Refining a minibinder against a GNAT acetyltransferase

The target is an acetyltransferase (GNAT) family protein from Thermosporothrix.

Target sequence: MGISTVEIRFLAEEDLELVTKRFPFGGPAKHAQRLQWQRNDSALYLLAWLEGEPVGHLLIQWHGAQSVPFYTGCPDIEDFFVAYGMRSQGIGSLLLAQAEEQARQRGYSAIGLSVATRNERAQALYKRLGYRQWGPGPYLLKGTYVDALGKRQFWQDECLYLIRTLD

Starting binder: EYDLDDKYDLEDAVVETVDEYFPDFLYYPVEDIYITPSPGGKLVLFKEKNGNYLVVYVSDDESYAYLLEN

The two are predicted to dock like this:
Amino acid sequence: MGISTVEIRFLAEEDLELVTKRFPFGGPAKHAQRLQWQRNDSALYLLAWLEGEPVGHLLIQWHGAQSVPFYTGCPDIEDFFVAYGMRSQGIGSLLLAQAEEQARQRGYSAIGLSVATRNERAQALYKRLGYRQWGPGPYLLKGTYVDALGKRQFWQDECLYLIRTLD
Amino acid sequence: EYDLDDKYDLEDAVVETVDEYFPDFLYYPVEDIYITPSPGGKLVLFKEKNGNYLVVYVSDDESYAYLLEN
Repeated sequence: MGISTVEIRFLAEEDLELVTKRFPFGGPAKHAQRLQWQRNDSALYLLAWLEGEPVGHLLIQWHGAQSVPFYTGCPDIEDFFVAYGMRSQGIGSLLLAQAEEQARQRGYSAIGLSVATRNERAQALYKRLGYRQWGPGPYLLKGTYVDALGKRQFWQDECLYLIRTLD
Repeated sequence: EYDLDDKYDLEDAVVETVDEYFPDFLYYPVEDIYITPSPGGKLVLFKEKNGNYLVVYVSDDESYAYLLEN
């Protein structure tokens, strides 16, 4: 691992095949849609690269959280992840720092994210990096999926919204 | 090691398994992904446009993958 430089850059069309192979959940349509969102200037999809391999990602939705049940007033960081074997090496902090810089350059005074109340490690990281709880308190993030038997199933997670002031 | 109830850990476990069994698998034909509990772990199905599936089982003890033709 050593001095290997982690490169943070946004998704390019040439990256789609490799990124889909490394992060297959959501299928190829997920990454292709994010590329479209970048082209339409509604989002920015950052990838972390180590020696040509994608090792993490983060999506910024410029117009804010769509799944949070209250108005946040700032861009939303979504789908933040660092590959299992690469954690504790600062890659997550690099992704967040780049997201914050991109938001700052676009004139935003804050950036925010949802974090599960059960995810103590992520909460500790965010608080260490200056994120603070914001809004009316815990809320449920909910979703659905279709299982192998064709039945609609539900998942939910209790979350907090955290915001970091930029500048 | 993996927390299979965390979608990102599950994704990493699935990718590791697919790389072992089908290192050349291309995800571009995949149109849907289904995730369901299975005894001891998770069952993940990648449905291709042609109706075939890549089926992946991951657990603490064992993991495997196979192609299921429609």

Every effect described here rests on how a structure prediction model rates the interface, so structures and outcomes alike are computed, not measured.

What does p.Tyr27Phe/p.Tyr28Met do to the starting binder? Both residues sit in a loop, Tyr27 against target Lys21 and Pro24, and Tyr28 just grazing target Pro28.

Result: Predicted binding is much stronger, and this design becomes the template, the basis for further steps until bettered. Phe27 keeps the same partners, while Met28 reaches target Leu16, Glu17, Thr20 and Pro28. Flexible methionine may fit this patch better, though the two changes cannot be credited separately.

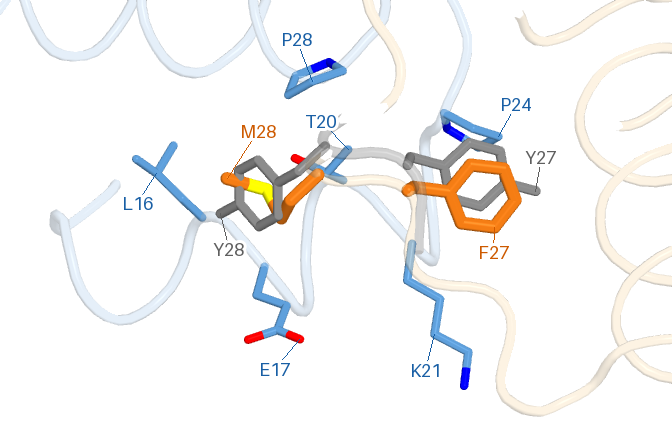
The changes p.Tyr27Phe/p.Tyr28Met, old side chains gray and new orange, with target Leu16, Glu17, Thr20, Lys21, Pro24 and Pro28 in blue. Here and below, any dashes link polar atoms that lie close in one sampled model; some don't hold up in repeat predictions, and the text doesn't count them.

How does the template respond to p.Phe27Tyr/p.Leu45Ile? Phe27 rests against target Lys21 and Pro24, and Leu45, in the second strand, brushes target Ala148.

Result: The calculation strongly disfavors this step and cannot place the binder reliably. The restored hydroxyl may be costly to bury, but the strand change could also contribute.

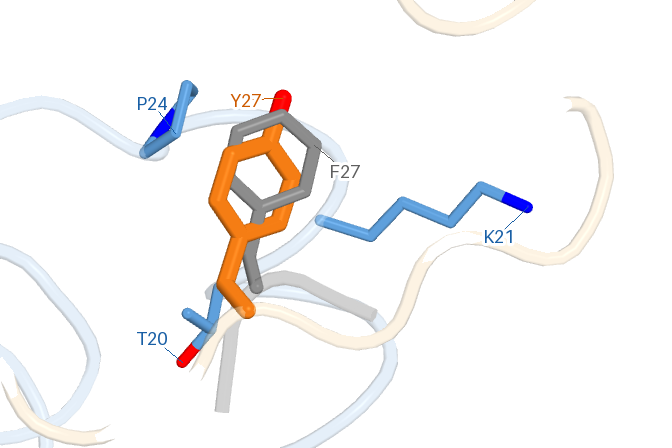
The change p.Phe27Tyr beside target Thr20, Lys21 and Pro24.

What follows from p.Glu11Arg/p.Phe27Asn? Glu11, in the first helix, lies along target Phe23, Pro24 and Phe25 and hydrogen-bonds to the Phe25 backbone. Binder Phe27 covers target Lys21 and Pro24.

Result: The pair is predicted to be severely damaging, leaving no trustworthy arrangement. Arginine probably cannot replace glutamate as a hydrogen-bond acceptor, and asparagine offers little nonpolar surface.

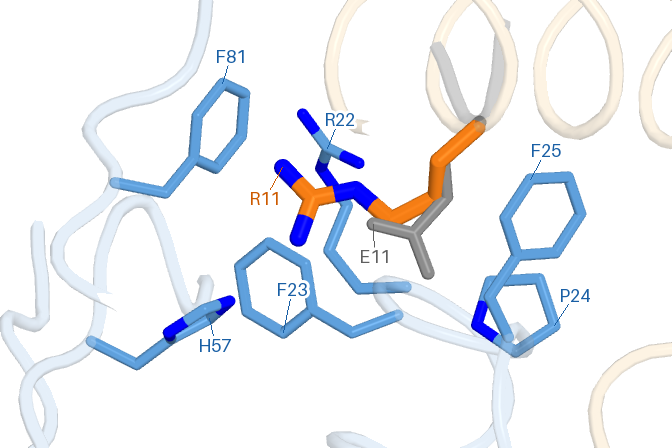
The change p.Glu11Arg, overlaid on the template's pose, with target Arg22, Phe23, Pro24, Phe25, His57 and Phe81.

What about p.Glu1Thr/p.Leu10Glu? The binder's terminal Glu1 hardly meets target Tyr84, while Leu10, in the first helix, touches target Phe25.

Result: Predicted binding is far weaker, and the binder's position is uncertain. The likelier cause is a charge replacing leucine beside an aromatic ring.

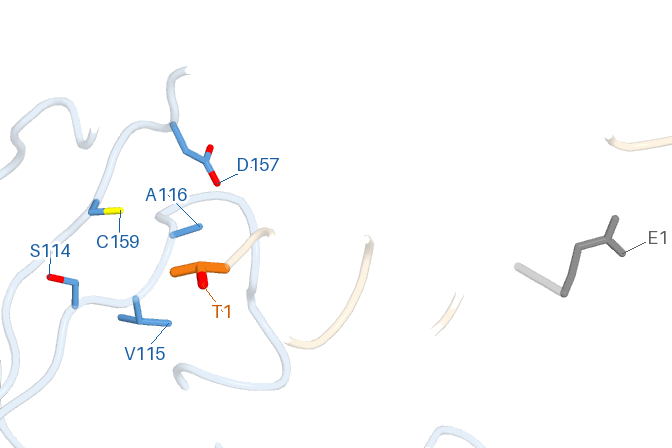
The change p.Glu1Thr, overlaid on the template's pose, with target Ser114, Val115, Ala116, Asp157 and Cys159.

How does p.Val15Ala/p.Val30Arg fare? Val15, in the first helix, contacts target Pro24, and loop residue Val30 skims target Pro28.

Result: This step is predicted to diminish binding sharply, and no dependable complex emerges. Alanine may be too short to cover the proline, or the long, charged arginine may fit poorly.

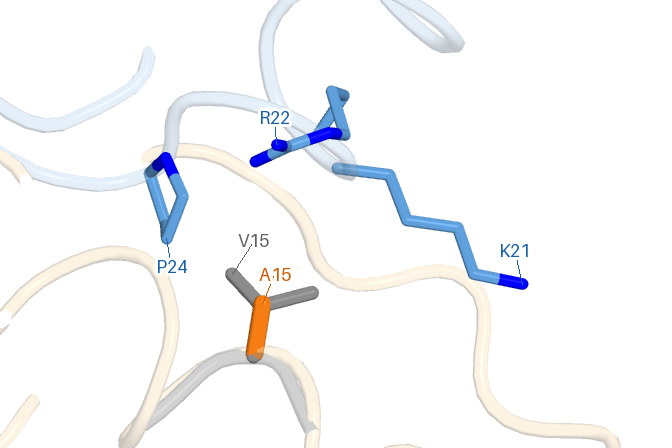
The change p.Val15Ala, overlaid on the template's pose, with target Lys21, Arg22 and Pro24.

What happens with p.Glu11Val/p.Leu45Val? Glu11 lines target Phe23 through Phe25 and makes its backbone hydrogen bond, whereas Leu45 only just reaches target Ala148.

Result: The variant is heavily disfavored by the calculation, with no clear binding mode. Valine's side chain cannot form the hydrogen bond, which plausibly matters more than shortening residue 45.

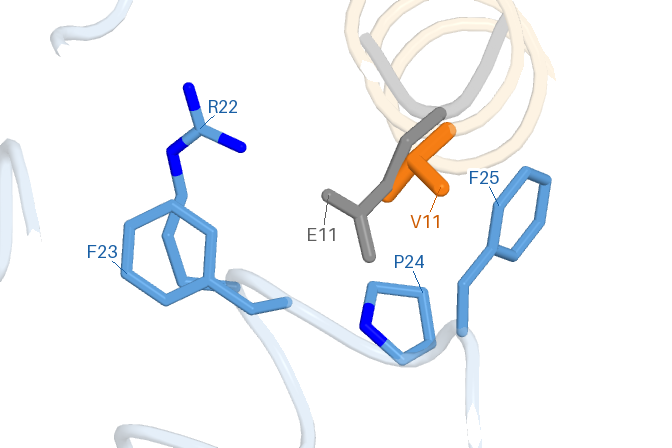
The change p.Glu11Val, overlaid on the template's pose, with target Arg22, Phe23, Pro24 and Phe25.

And if the same Glu11 change has another partner, as in p.Tyr8Leu/p.Glu11Val? Tyr8, one helical turn away, hydrogen-bonds to target Asp79 and leans on target Phe81.

Result: Predicted binding is again much weaker, without a reliable placement. Two hydrogen-bonding side chains are gone. Every replacement of Glu11 fares badly, which suggests that it matters, although it is never changed alone.

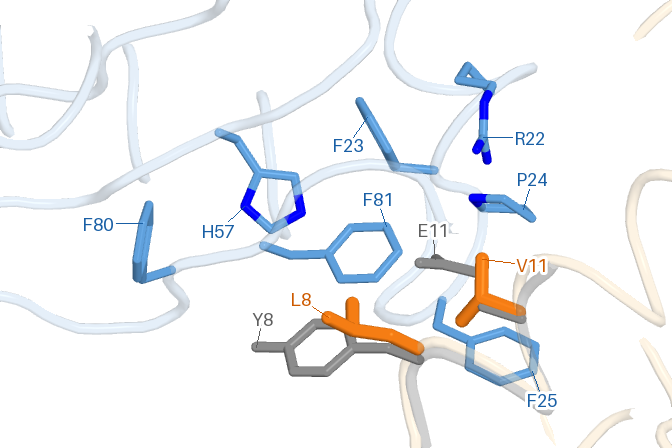
The changes p.Tyr8Leu/p.Glu11Val, overlaid on the template's pose, with target Arg22, Phe23, Pro24, Phe25, His57, Phe80 and Phe81.

What does p.Ile33Gln/p.Tyr34Leu do in the first strand? Ile33 sits against target Phe25, Gly26 and Gly27, and Tyr34 against target Val146, Asp147 and Ala148.

Result: The step is predicted to be very damaging, and the complex is poorly defined. Polar glutamine may spoil the nonpolar surroundings of target Phe25, while leucine may cover less of the second patch than tyrosine does.

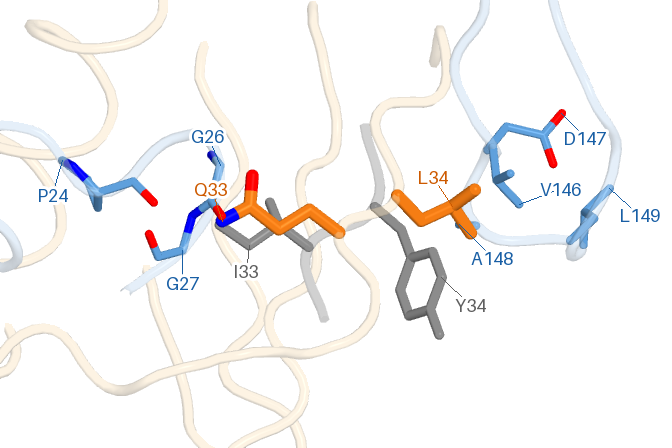
The changes p.Ile33Gln/p.Tyr34Leu, overlaid on the template's pose, with target Pro24, Gly26, Gly27, Val146, Asp147, Ala148 and Leu149.

Where does p.Val14Ala/p.Phe27Tyr lead? Val14, in the first helix, touches target Phe25, and Phe27 meets target Lys21 and Pro24.

Result: Binding is predicted to diminish greatly, with no convincing fit. Alanine may leave a gap beside target Phe25. Both returns to Tyr27 fare poorly, hinting that phenylalanine suits this position better, though neither isolates it.

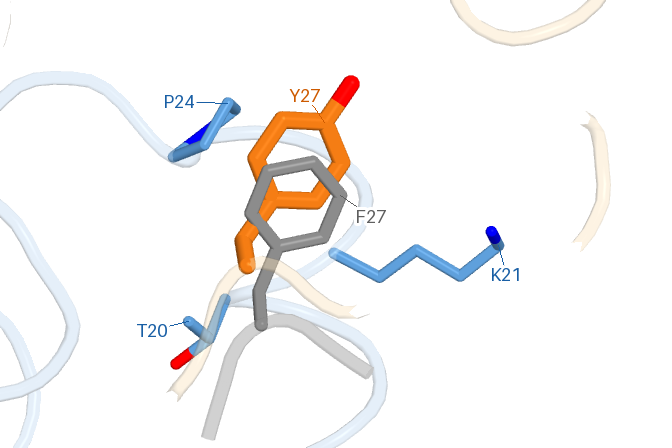
The change p.Phe27Tyr with target Thr20, Lys21 and Pro24.

What is the effect of p.Asp12Asn/p.Met28Ser? Asp12, in the first helix, forms a salt bridge with target Arg22 and a hydrogen bond to the backbone of target Tyr84. Binder Met28 spans target Leu16, Glu17, Thr20 and Pro28.

Result: The calculation disfavors it by a wide margin and leaves the binder's location in doubt. Neutral asparagine cannot make a salt bridge and serine lacks methionine's reach, so either could be responsible.

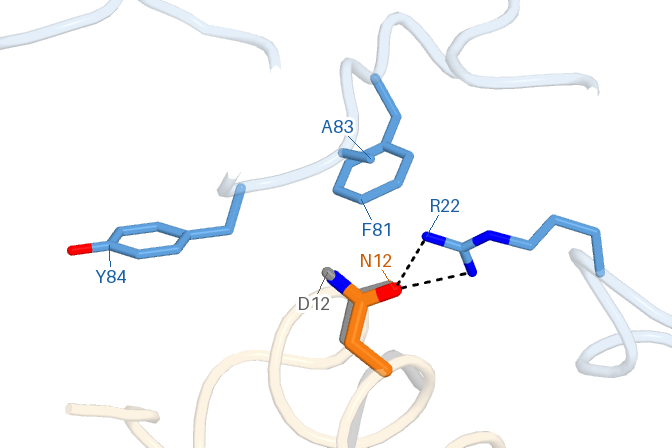
The change p.Asp12Asn with target Arg22, Phe81, Ala83 and Tyr84.

How about p.Lys7Met/p.Asp12Glu? Lys7, in the first helix, makes only glancing contact with target Phe25 and Asp79, while Asp12 engages target Arg22 and the Tyr84 backbone.

Result: The pair is predicted to boost binding, and both changes enter the template. Met7 settles against target Phe25. Glu12 keeps the salt bridge and exchanges the hydrogen bond for contact with target Phe81. Extra nonpolar cover and a longer acidic side chain may both help.

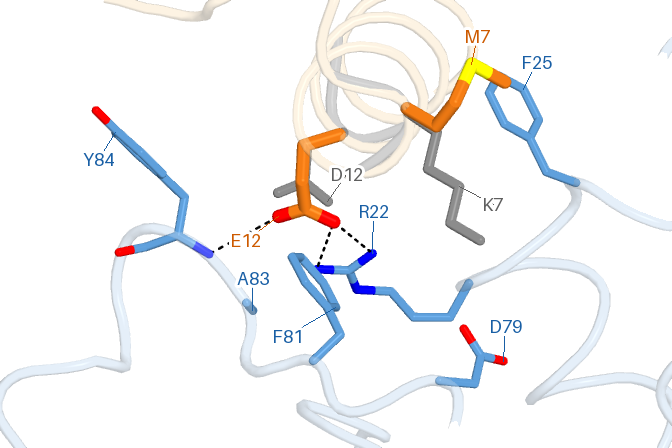
The changes p.Lys7Met/p.Asp12Glu with target Arg22, Phe25, Asp79, Phe81, Ala83 and Tyr84.

What does p.Glu1Gly/p.Met28Phe do to this template? Glu1 has no consistent partner, and Met28 still touches target Leu16, Glu17, Thr20 and Pro28.

Result: Predicted binding is weaker. Gly1 likewise finds no lasting contact, and Phe28 loses target Thr20 while keeping the other partners. A rigid ring may follow this surface less closely than methionine.

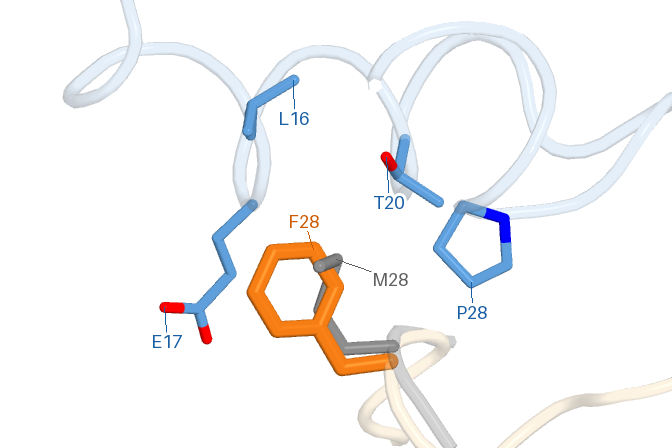
The change p.Met28Phe with target Leu16, Glu17, Thr20 and Pro28.

What comes of p.Tyr2Trp/p.Phe27Gln? Tyr2, in the opening loop, lies against target Tyr84, and Phe27 now contacts target Thr20 as well as Lys21 and Pro24.

Result: The changes are predicted to be highly damaging, and no credible complex is found. Like asparagine earlier, glutamine probably cannot stand in for the ring at position 27, though the bulkier Trp2 may share the blame.

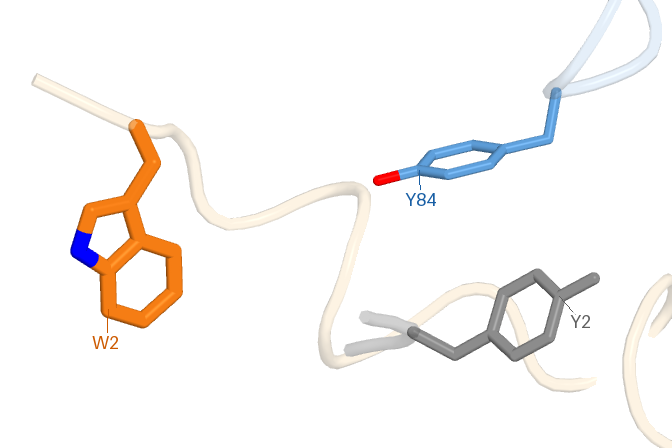
The change p.Tyr2Trp, overlaid on the template's pose, with target Tyr84.

How does the first helix take p.Leu10Lys/p.Glu12Asp? Leu10 touches target Phe25, while Glu12 pairs with target Arg22 and rests on target Phe81.

Result: Predicted binding is far weaker, with the placement unresolved. Since Asp12 is accommodated in the previous template, suspicion falls on Lys10. Together with the Glu10 step, this suggests that neither charge suits the position.

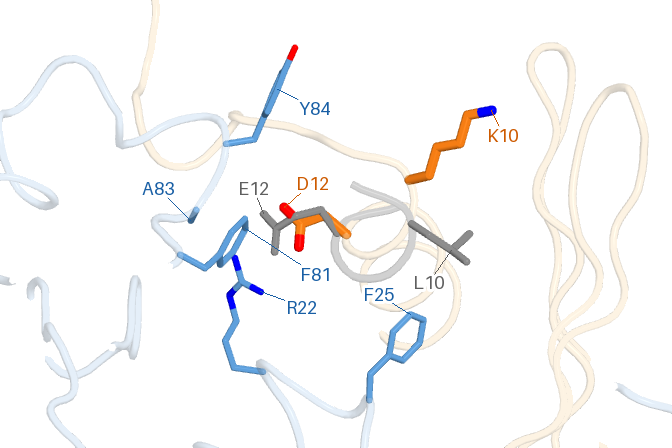
The changes p.Leu10Lys/p.Glu12Asp, overlaid on the template's pose, with target Arg22, Phe25, Phe81, Ala83 and Tyr84.

What if the second strand carries p.Val44Leu/p.Phe46His? Both original residues contact target Phe25, and Phe46 also meets target Pro24.

Result: This is strongly disfavored by the calculation, which yields no dependable geometry. Leucine may crowd the target's ring, and histidine brings polarity into a nonpolar cluster.

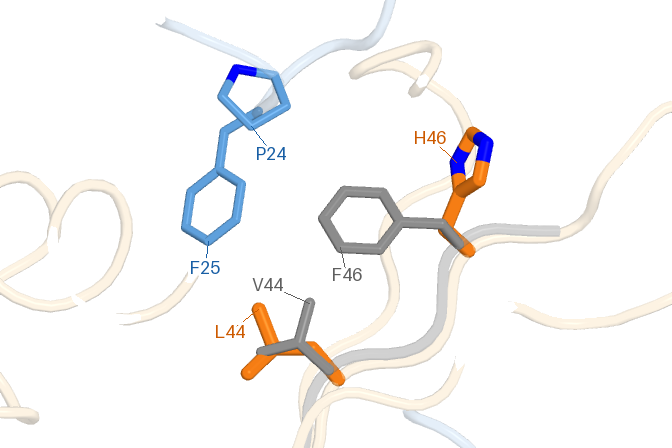
The changes p.Val44Leu/p.Phe46His, overlaid on the template's pose, with target Pro24 and Phe25.

What does p.Pro23Gln/p.Ile35Leu bring? The backbone of binder loop residue Pro23 hydrogen-bonds to target Lys21, and Ile35, in the first strand, touches target Phe25.

Result: The step is predicted to diminish binding greatly. Gln23 holds no stable contact, and Leu35 leaves target Phe25, merely skirting target Tyr145 through Ala148. Binder Tyr8 gains packing against target Asp79 and binder Asp9 a salt bridge to target Arg87, but Met28 loses target Leu16. Losing proline's stiffness or isoleucine's shape may shift the whole fit.

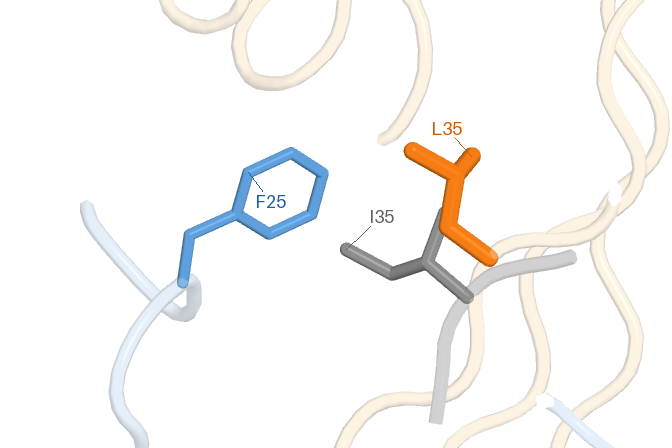
The change p.Ile35Leu with target Phe25.

The best design overall carries p.Lys7Met/p.Asp12Glu/p.Tyr27Phe/p.Tyr28Met. Its interface is modelled with confidence, and its predicted binding is much stronger than that of the starting binder.

Final binder: EYDLDDMYDLEEAVVETVDEYFPDFLFMPVEDIYITPSPGGKLVLFKEKNGNYLVVYVSDDESYAYLLEN

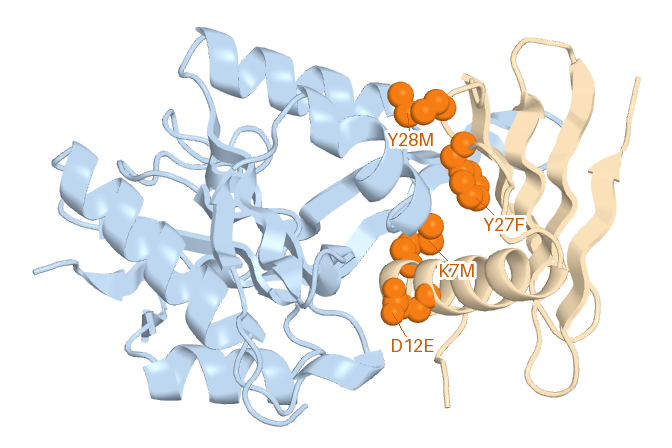
The whole final complex, target pale blue and binder pale orange, with side chains that differ from the start as orange spheres.

The predictions favor a binder that wraps target Pro24 and Phe25 in nonpolar side chains. Binder Met7, Leu10, Val14, Ile33, Ile35, Val44 and Phe46 surround the phenylalanine, while Val15, Phe27 and Phe46 cover the proline. Flexible Met28 extends the interface toward target Leu16, Glu17, Thr20 and Pro28.

Around this core they favor well-placed polar anchors: binder Glu11 for the backbone of target Phe25, Tyr8 for target Asp79, the Pro23 backbone for target Lys21, and an acid at position 12 for target Arg22. Because all changes come in pairs, single positions are judged by inference. On that basis, the predictions argue against charge at binder position 10, replacing Glu11, polar groups at 27, serine or an aromatic ring at 28, and shrinking, reshaping or adding polarity to the nonpolar core.